Our target is a bacterial sulfurtransferase of the TusA family: MDETPKQLDCRGMRCPRPIIELAKAARKEAPGTVLEVLADDLAFESDVQAWCETTRATLLELKPLDGGGWRARIRLAG

Our starting binder is a nanobody, numbered sequentially along the chain shown: QVQLQESGGGLVQAGGSLRLSCAASGSLSSIRIIGWYRQAPGKQREFVAISAYDESDYAGSVKGRFTISRDNAKNTVYLQMNSLEPEDTAVYYCNVLWGRRAYWGQGTQVTVSA

Here is the predicted structure of the unmutated complex.
């Protein structure tokens, strides 16, 4: 099944606003939805891991971006 | 190492109010992201509120009734719960995101009688 992740572009946001935006987006989506989050604040790499632990979401990818920042792909919990 | 202690739970009649506290201690440089969750018997833990600096968000079922606030001087976060309903009965947990990890308190029981 071809599935395009829904993207949240949080680059330019101050730490830790990307996590709030992720939490908001996650509550609007069905369980199992894959979100893609882009963020460039210094704490995002750590914060997104802790958020997935808190919500029992699966962190599928966490990769650095060229020019700084991170791309996270997250499968939301049911 | 971060430790969290919830307090303020108890028995209250429907329509009443309680204020929960979550005091953080340990090796913190700052509390940036804190949340409140709750778990009723036999159910999965569910989201209640999240706060980061001056931004907060709430579960739809509690929006307008519950308010998160902070006292940074005391490293303490509060959850003001108004217009309580029997469906709000649960153990309430605070959690802090720190250093790639989630830290949890032991929980405080809130019981709302009809």
């Amino acid at each position: 099944m071809d599935e395009t992740p829904k993207q949240l572009d949080c680059r330019g946001m101050r730490c830790p606003r990307p996590i709030i935006e992720l939490a908001k987006a996650a509550r609007k989506e069905a369980p199992g939805t894959v979100l893609e989050v882009l963020a460039d604040d210094l704490a995002f790499e750590s914060d997104v891991q802790a958020w997935c632990e808190t919500t029992r979401a699966t962190l599928l990818e966490l990769k650095p971006l060229d020019g700084g920042g991170w791309r996270a792909r997250i499968r939301l919990a049911g | 190492q971060v430790q969290l202690q919830e307090s303020g739970g108890g028995l209250v009649q429907a329509g009443g109010s309680l204020r929960l506290s979550c005091a953080a201690s340990g090796s913190l440089s700052s509390i940036r992201i804190i949340g409140w969750y709750r778990q009723a018997p036999g159910k999965q833990r569910e989201f209640v509120a999240i706060s980061a600096y001056d931004e907060s968000d709430y579960a739809g079922s509690v929006k307008g009734r519950f308010t998160i606030s902070r006292d940074n001087a005391k490293n303490t976060v509060y959850l003001q719960m108004n217009s309580l309903e029997p469906e709000d009965t649960a153990v309430y947990y605070c959690n802090v995101l720190w250093g790639r990890r989630a830290y949890w308190g032991q929980g405080t029981q809130v019981t709302v009688s009809a």

The site on the target is mostly helical. One side runs from loop residues C15 and P16 through R17, I19, I20, A23, K24 and R27. The other spans A43 to T55 and includes the acidic E45, D47 and E53. All the structures and binding effects we discuss are computed, not measured.

We begin with L97E in the binder's CDR3, where leucine rests against target A50 and W51. The substitution is predicted to destabilize the complex greatly, and no reliable pose emerges. A likely reason is the cost of burying a negative charge near target D47.

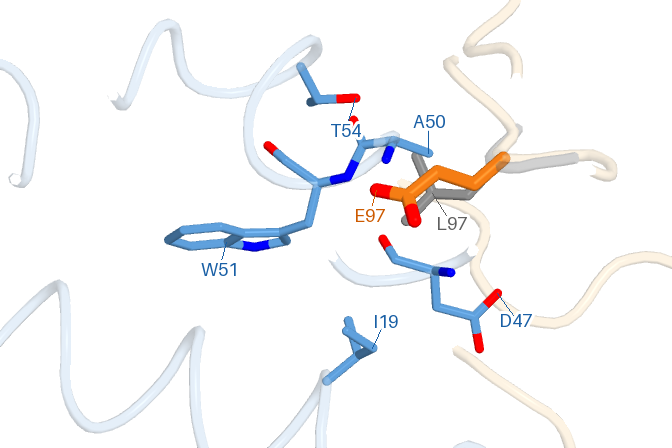
L97E laid onto the earlier pose, with the old side chain gray, the new one orange, and target I19, D47, A50, W51 and T54 blue. In every panel, a dashed line is a polar contact in that particular model; a bond that most other predictions lack is treated as absent in the text.

Next is E55Q in CDR2. This glutamate forms a salt bridge with target R17 but also lies near target E21. Predicted binding is essentially unchanged, so E55 stays. Glutamine still leans on R17, and losing the attraction may be offset by losing the repulsion.

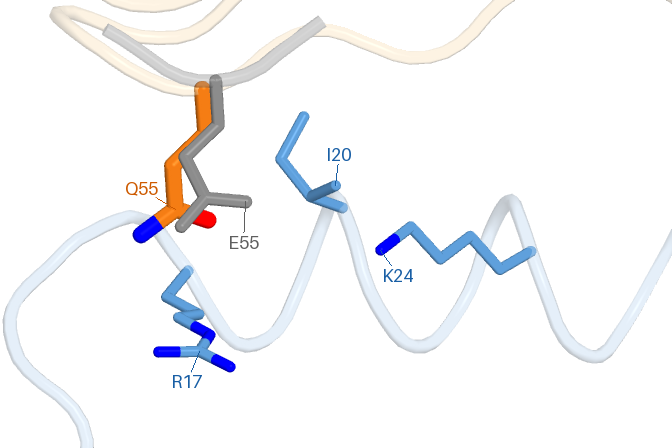
E55Q with target R17, I20 and K24.

Round three tries A102L in CDR3. The alanine sits against target E53 and T54, its backbone hydrogen-bonded to E53. Leucine is predicted to weaken binding sharply. The binder cannot be placed with confidence, perhaps because there is too little room here.

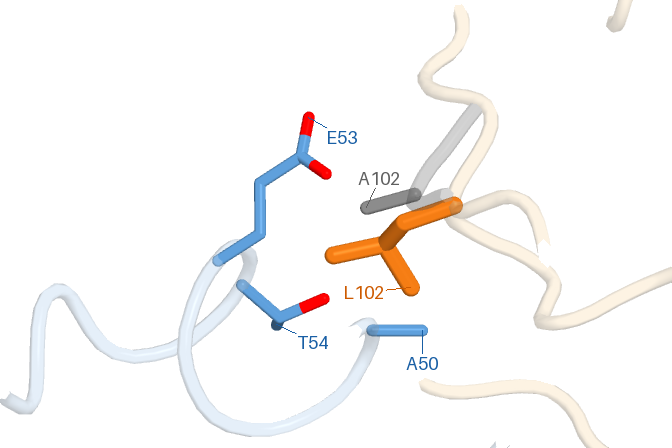
A102L laid onto the earlier pose, with target A50, E53 and T54.

In CDR1, I31V trims a residue with no steady target contact. This is predicted to stabilize the complex, and it becomes the best design so far. Valine makes no steady contact either, but its neighbor R32 now touches target A43 and hydrogen-bonds to target S46, suggesting an indirect effect on the loop.

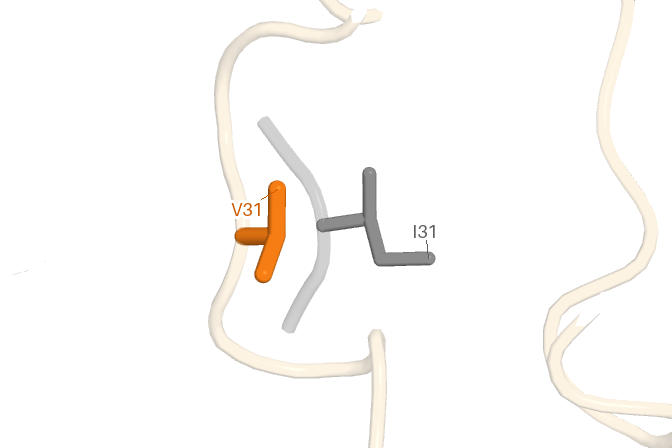
I31V, with no target residue close enough to draw.

Carrying V31 forward, we come to L97Q, again replacing the leucine against target A50 and W51. The prediction is weaker binding. Glutamine keeps those contacts and adds hydrogen bonds to target T54 and the W51 backbone, but these may not repay the cost of taking an amide out of water in this setting.

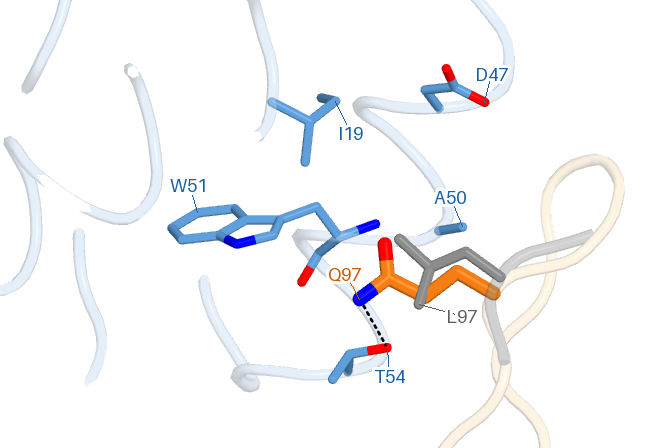
L97Q with target I19, D47, A50, W51 and T54.

Round six is R32Q. This CDR1 arginine touches target P16 and A43, hydrogen-bonds to S46 and forms a salt bridge with D47. The complex is predicted to be far less stable, and it has no dependable pose. Glutamine probably lacks the reach and charge to hold that network together.

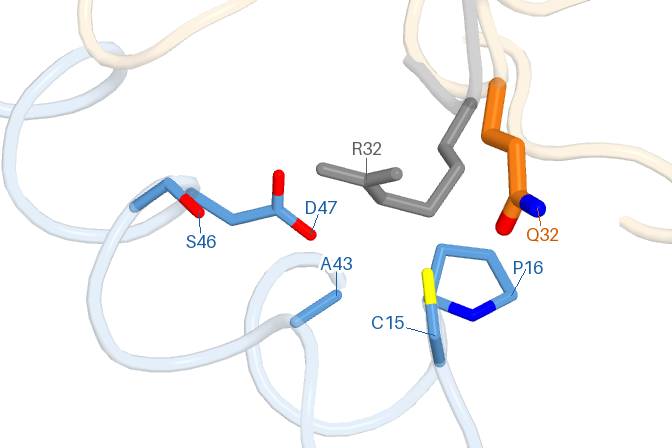
R32Q with target C15, P16, A43, S46 and D47.

With L97V, the side chain against target A50 and W51 becomes shorter. A large loss of binding is predicted, with no convincing placement of the binder. Being hydrophobic is apparently not enough: valine branches near the backbone and may not reach as leucine and glutamine do.

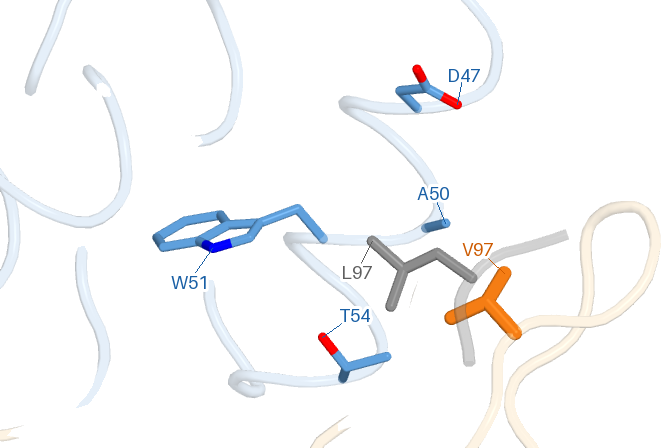
L97V with target D47, A50, W51 and T54.

Further along CDR3, R100V replaces an arginine that pairs with target E45 and lies against S46 and Q49. Predicted stability hardly moves, and R100 is retained. Valine loses the salt bridge but preserves the packing, so that charge pair seems dispensable.

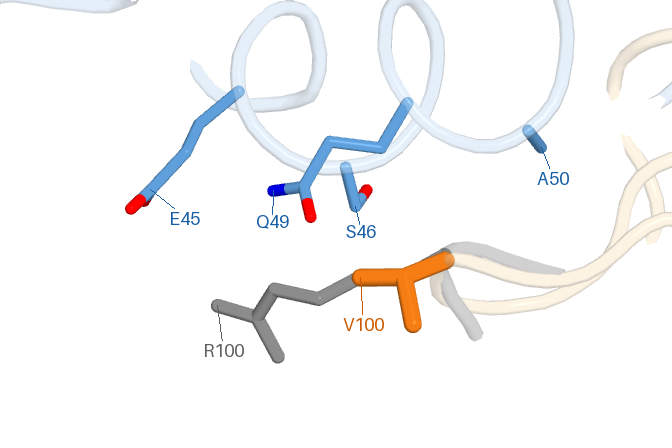
R100V with target E45, S46, Q49 and A50.

Next door, R101Y removes an arginine that forms a salt bridge with target E53. This is predicted to weaken binding. Tyrosine finds no steady partner, binder R32 loses its hydrogen bond to target S46, and binder R100 its bridge to target E45. The arginine may help seat the loops.

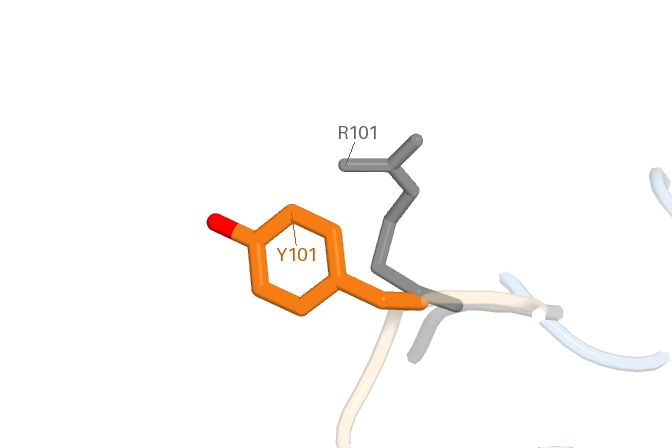
R101Y, with the old binder laid onto the new pose and no target residue close enough to draw.

Round ten brings G99D, at a CDR3 glycine with no lasting target contact. It is predicted to strengthen binding and joins V31 in the best design so far. Aspartate only grazes target S46, whose hydrogen bond to binder R32 gives way to one with the backbone of binder R100. Replacing a flexible glycine may steady the loop.

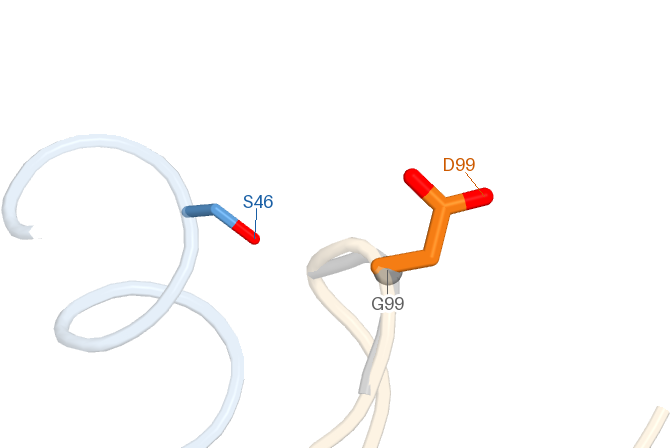
G99D with target S46.

Back in CDR2, D57T changes an aspartate that lies against target K24 and pairs with target R27. The substitution is predicted to destabilize the complex severely. Threonine loses the salt bridge and scarcely reaches K24, while binder I50 comes off target I20. The negative charge likely anchors this side of the interface.

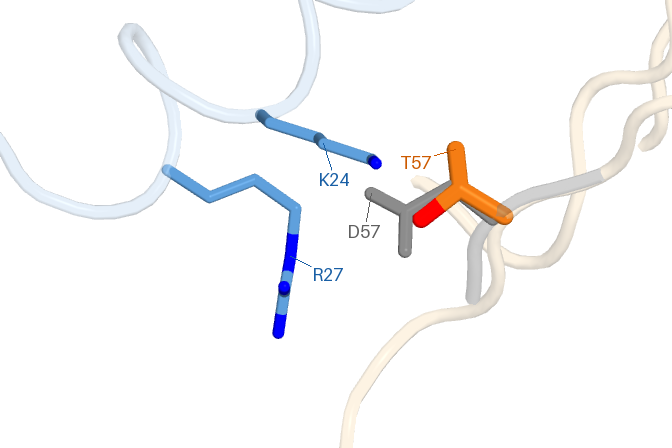
D57T with target K24 and R27.

Round twelve combines D54G, at a CDR2 residue without steady target contact, and D99G, which removes the aspartate grazing target S46. Together they are predicted to weaken binding greatly, leaving no trustworthy pose. The glycines may loosen both loops, and one undoes an earlier gain, but we cannot cleanly divide the loss between them.

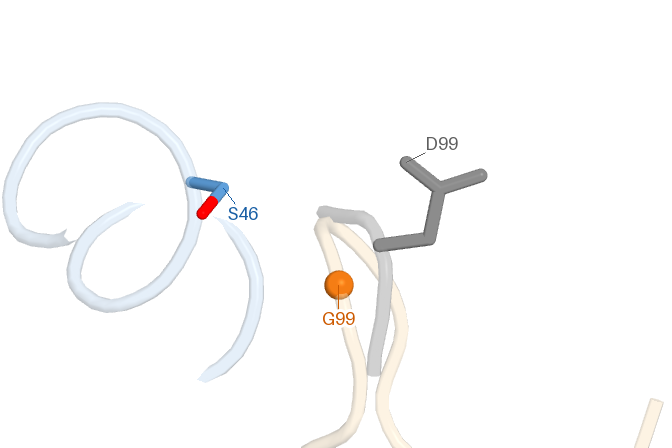
D99G with target S46.

Another pair follows: Y53G removes a CDR2 ring resting on target P16, and L97Q replaces the leucine against target A50 and W51. The pair is predicted to stabilize the complex, and both enter the best design so far. Glycine just brushes P16, while glutamine lies against target A50, W51 and T54 and hydrogen-bonds to T54. L97Q alone was unfavorable before D99 arrived, so either Y53G outweighs it or its effect depends on its surroundings. The contacts do not settle which.

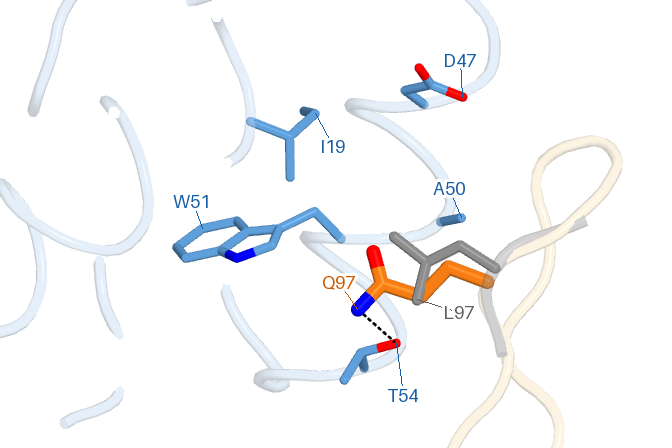
L97Q with target I19, D47, A50, W51 and T54.

Now E55D shortens the binder's glutamate paired with target R17. Binding is predicted to weaken, although aspartate keeps the salt bridge and adds contact with target I20. Since glutamine was tolerated earlier, length may matter more here than charge.

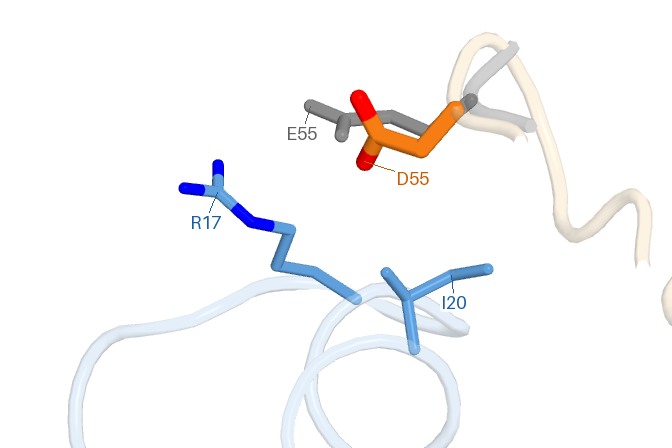
E55D with target R17 and I20.

Round fifteen repeats E55D, opposite target R17, and adds W98L, at a CDR3 tryptophan that skims target A50. The combination is predicted to destabilize the complex. Aspartate again pairs with R17 and touches target I20, and leucine likewise skims A50. E55D alone could account for the loss, and W98L offers no evident rescue.

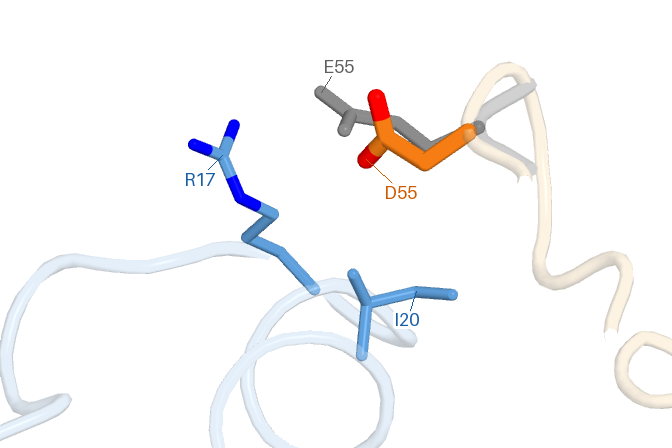
E55D in the paired substitution, with target R17 and I20.

With A102R, a long, positive side chain replaces the binder's alanine against target E53 and T54. Much weaker binding is predicted, and the pose becomes uncertain. Arginine could in principle pair with E53, but as with leucine, its bulk is the likely obstacle.

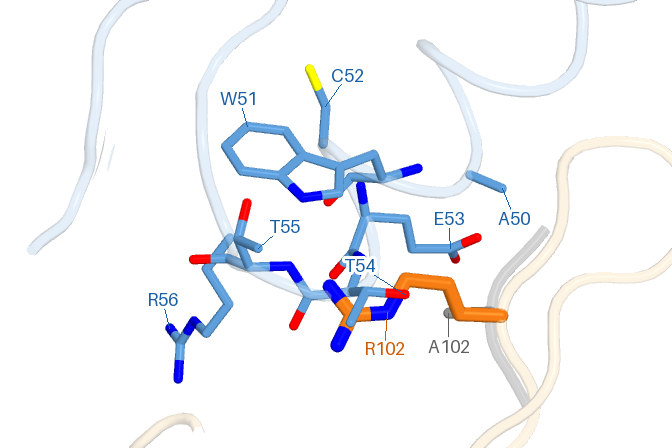
A102R laid onto the earlier pose, with target residues A50 through R56.

Round seventeen is Y58K, at a CDR2 tyrosine in faint contact with target R27. It is predicted to destabilize the complex substantially. Lysine's contact is just as faint, but binder R32 and I33 leave target P16, and R32 now touches target C15. A positive charge near R27 might shift the binder, though the local contacts explain little.

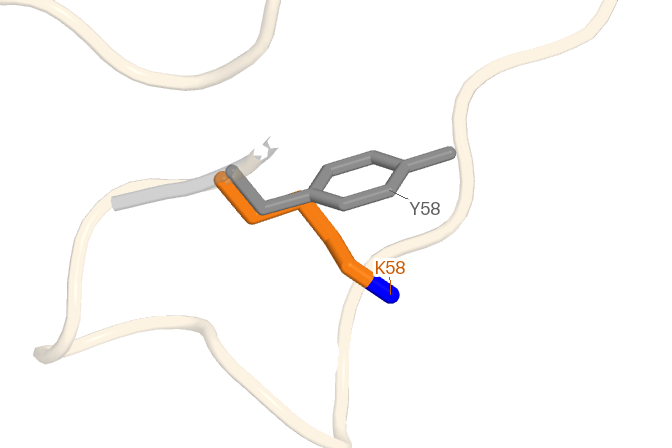
Y58K, with no target residue close enough to draw.

The best design overall therefore carries I31V, Y53G, L97Q and G99D. It is predicted to bind far more strongly than the starting nanobody, with moderate confidence in the modelled interface.

Here is its sequence: QVQLQESGGGLVQAGGSLRLSCAASGSLSSVRIIGWYRQAPGKQREFVAISAGDESDYAGSVKGRFTISRDNAKNTVYLQMNSLEPEDTAVYYCNVQWDRRAYWGQGTQVTVSA

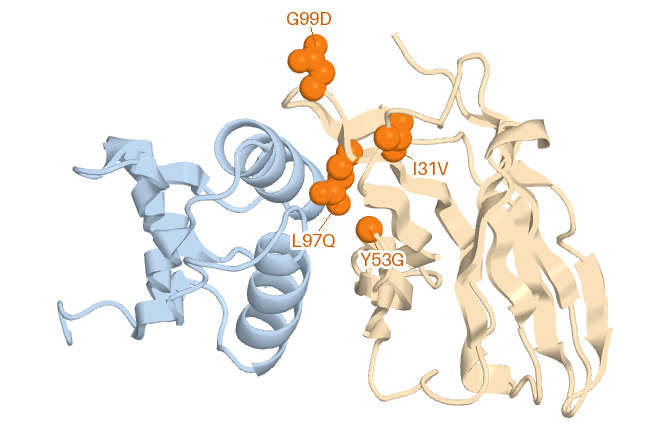
The final complex, with the target pale blue, the binder pale orange and the substituted side chains as orange spheres.

So what does this target want from a binder? The predictions favor complementary charges at particular places: arginine at binder position 32 facing target D47, and aspartate at 57 facing target K24 and R27. They prefer arginine to tyrosine at 101, although its salt bridge is absent from the final interface, while the charge at 100 appears optional. At 55, they favor the length of glutamate or glutamine.

Binder I33, I50 and A52 cover the nonpolar patch at target P16, I19 and I20, and binder Y37, N95 and W104 gather around target T54, though none of these was varied. Position 97 is best served by an uncharged side chain with reach, either leucine or, alongside G53 and D99, glutamine. Position 102 favors a small alanine, and V31 and D99 appear to help from the margins.

The predictions argue against bulk at 102, glutamate or valine at 97, lysine at 58, glycines at both 54 and 99, and giving up the salt bridges at 32 and 57.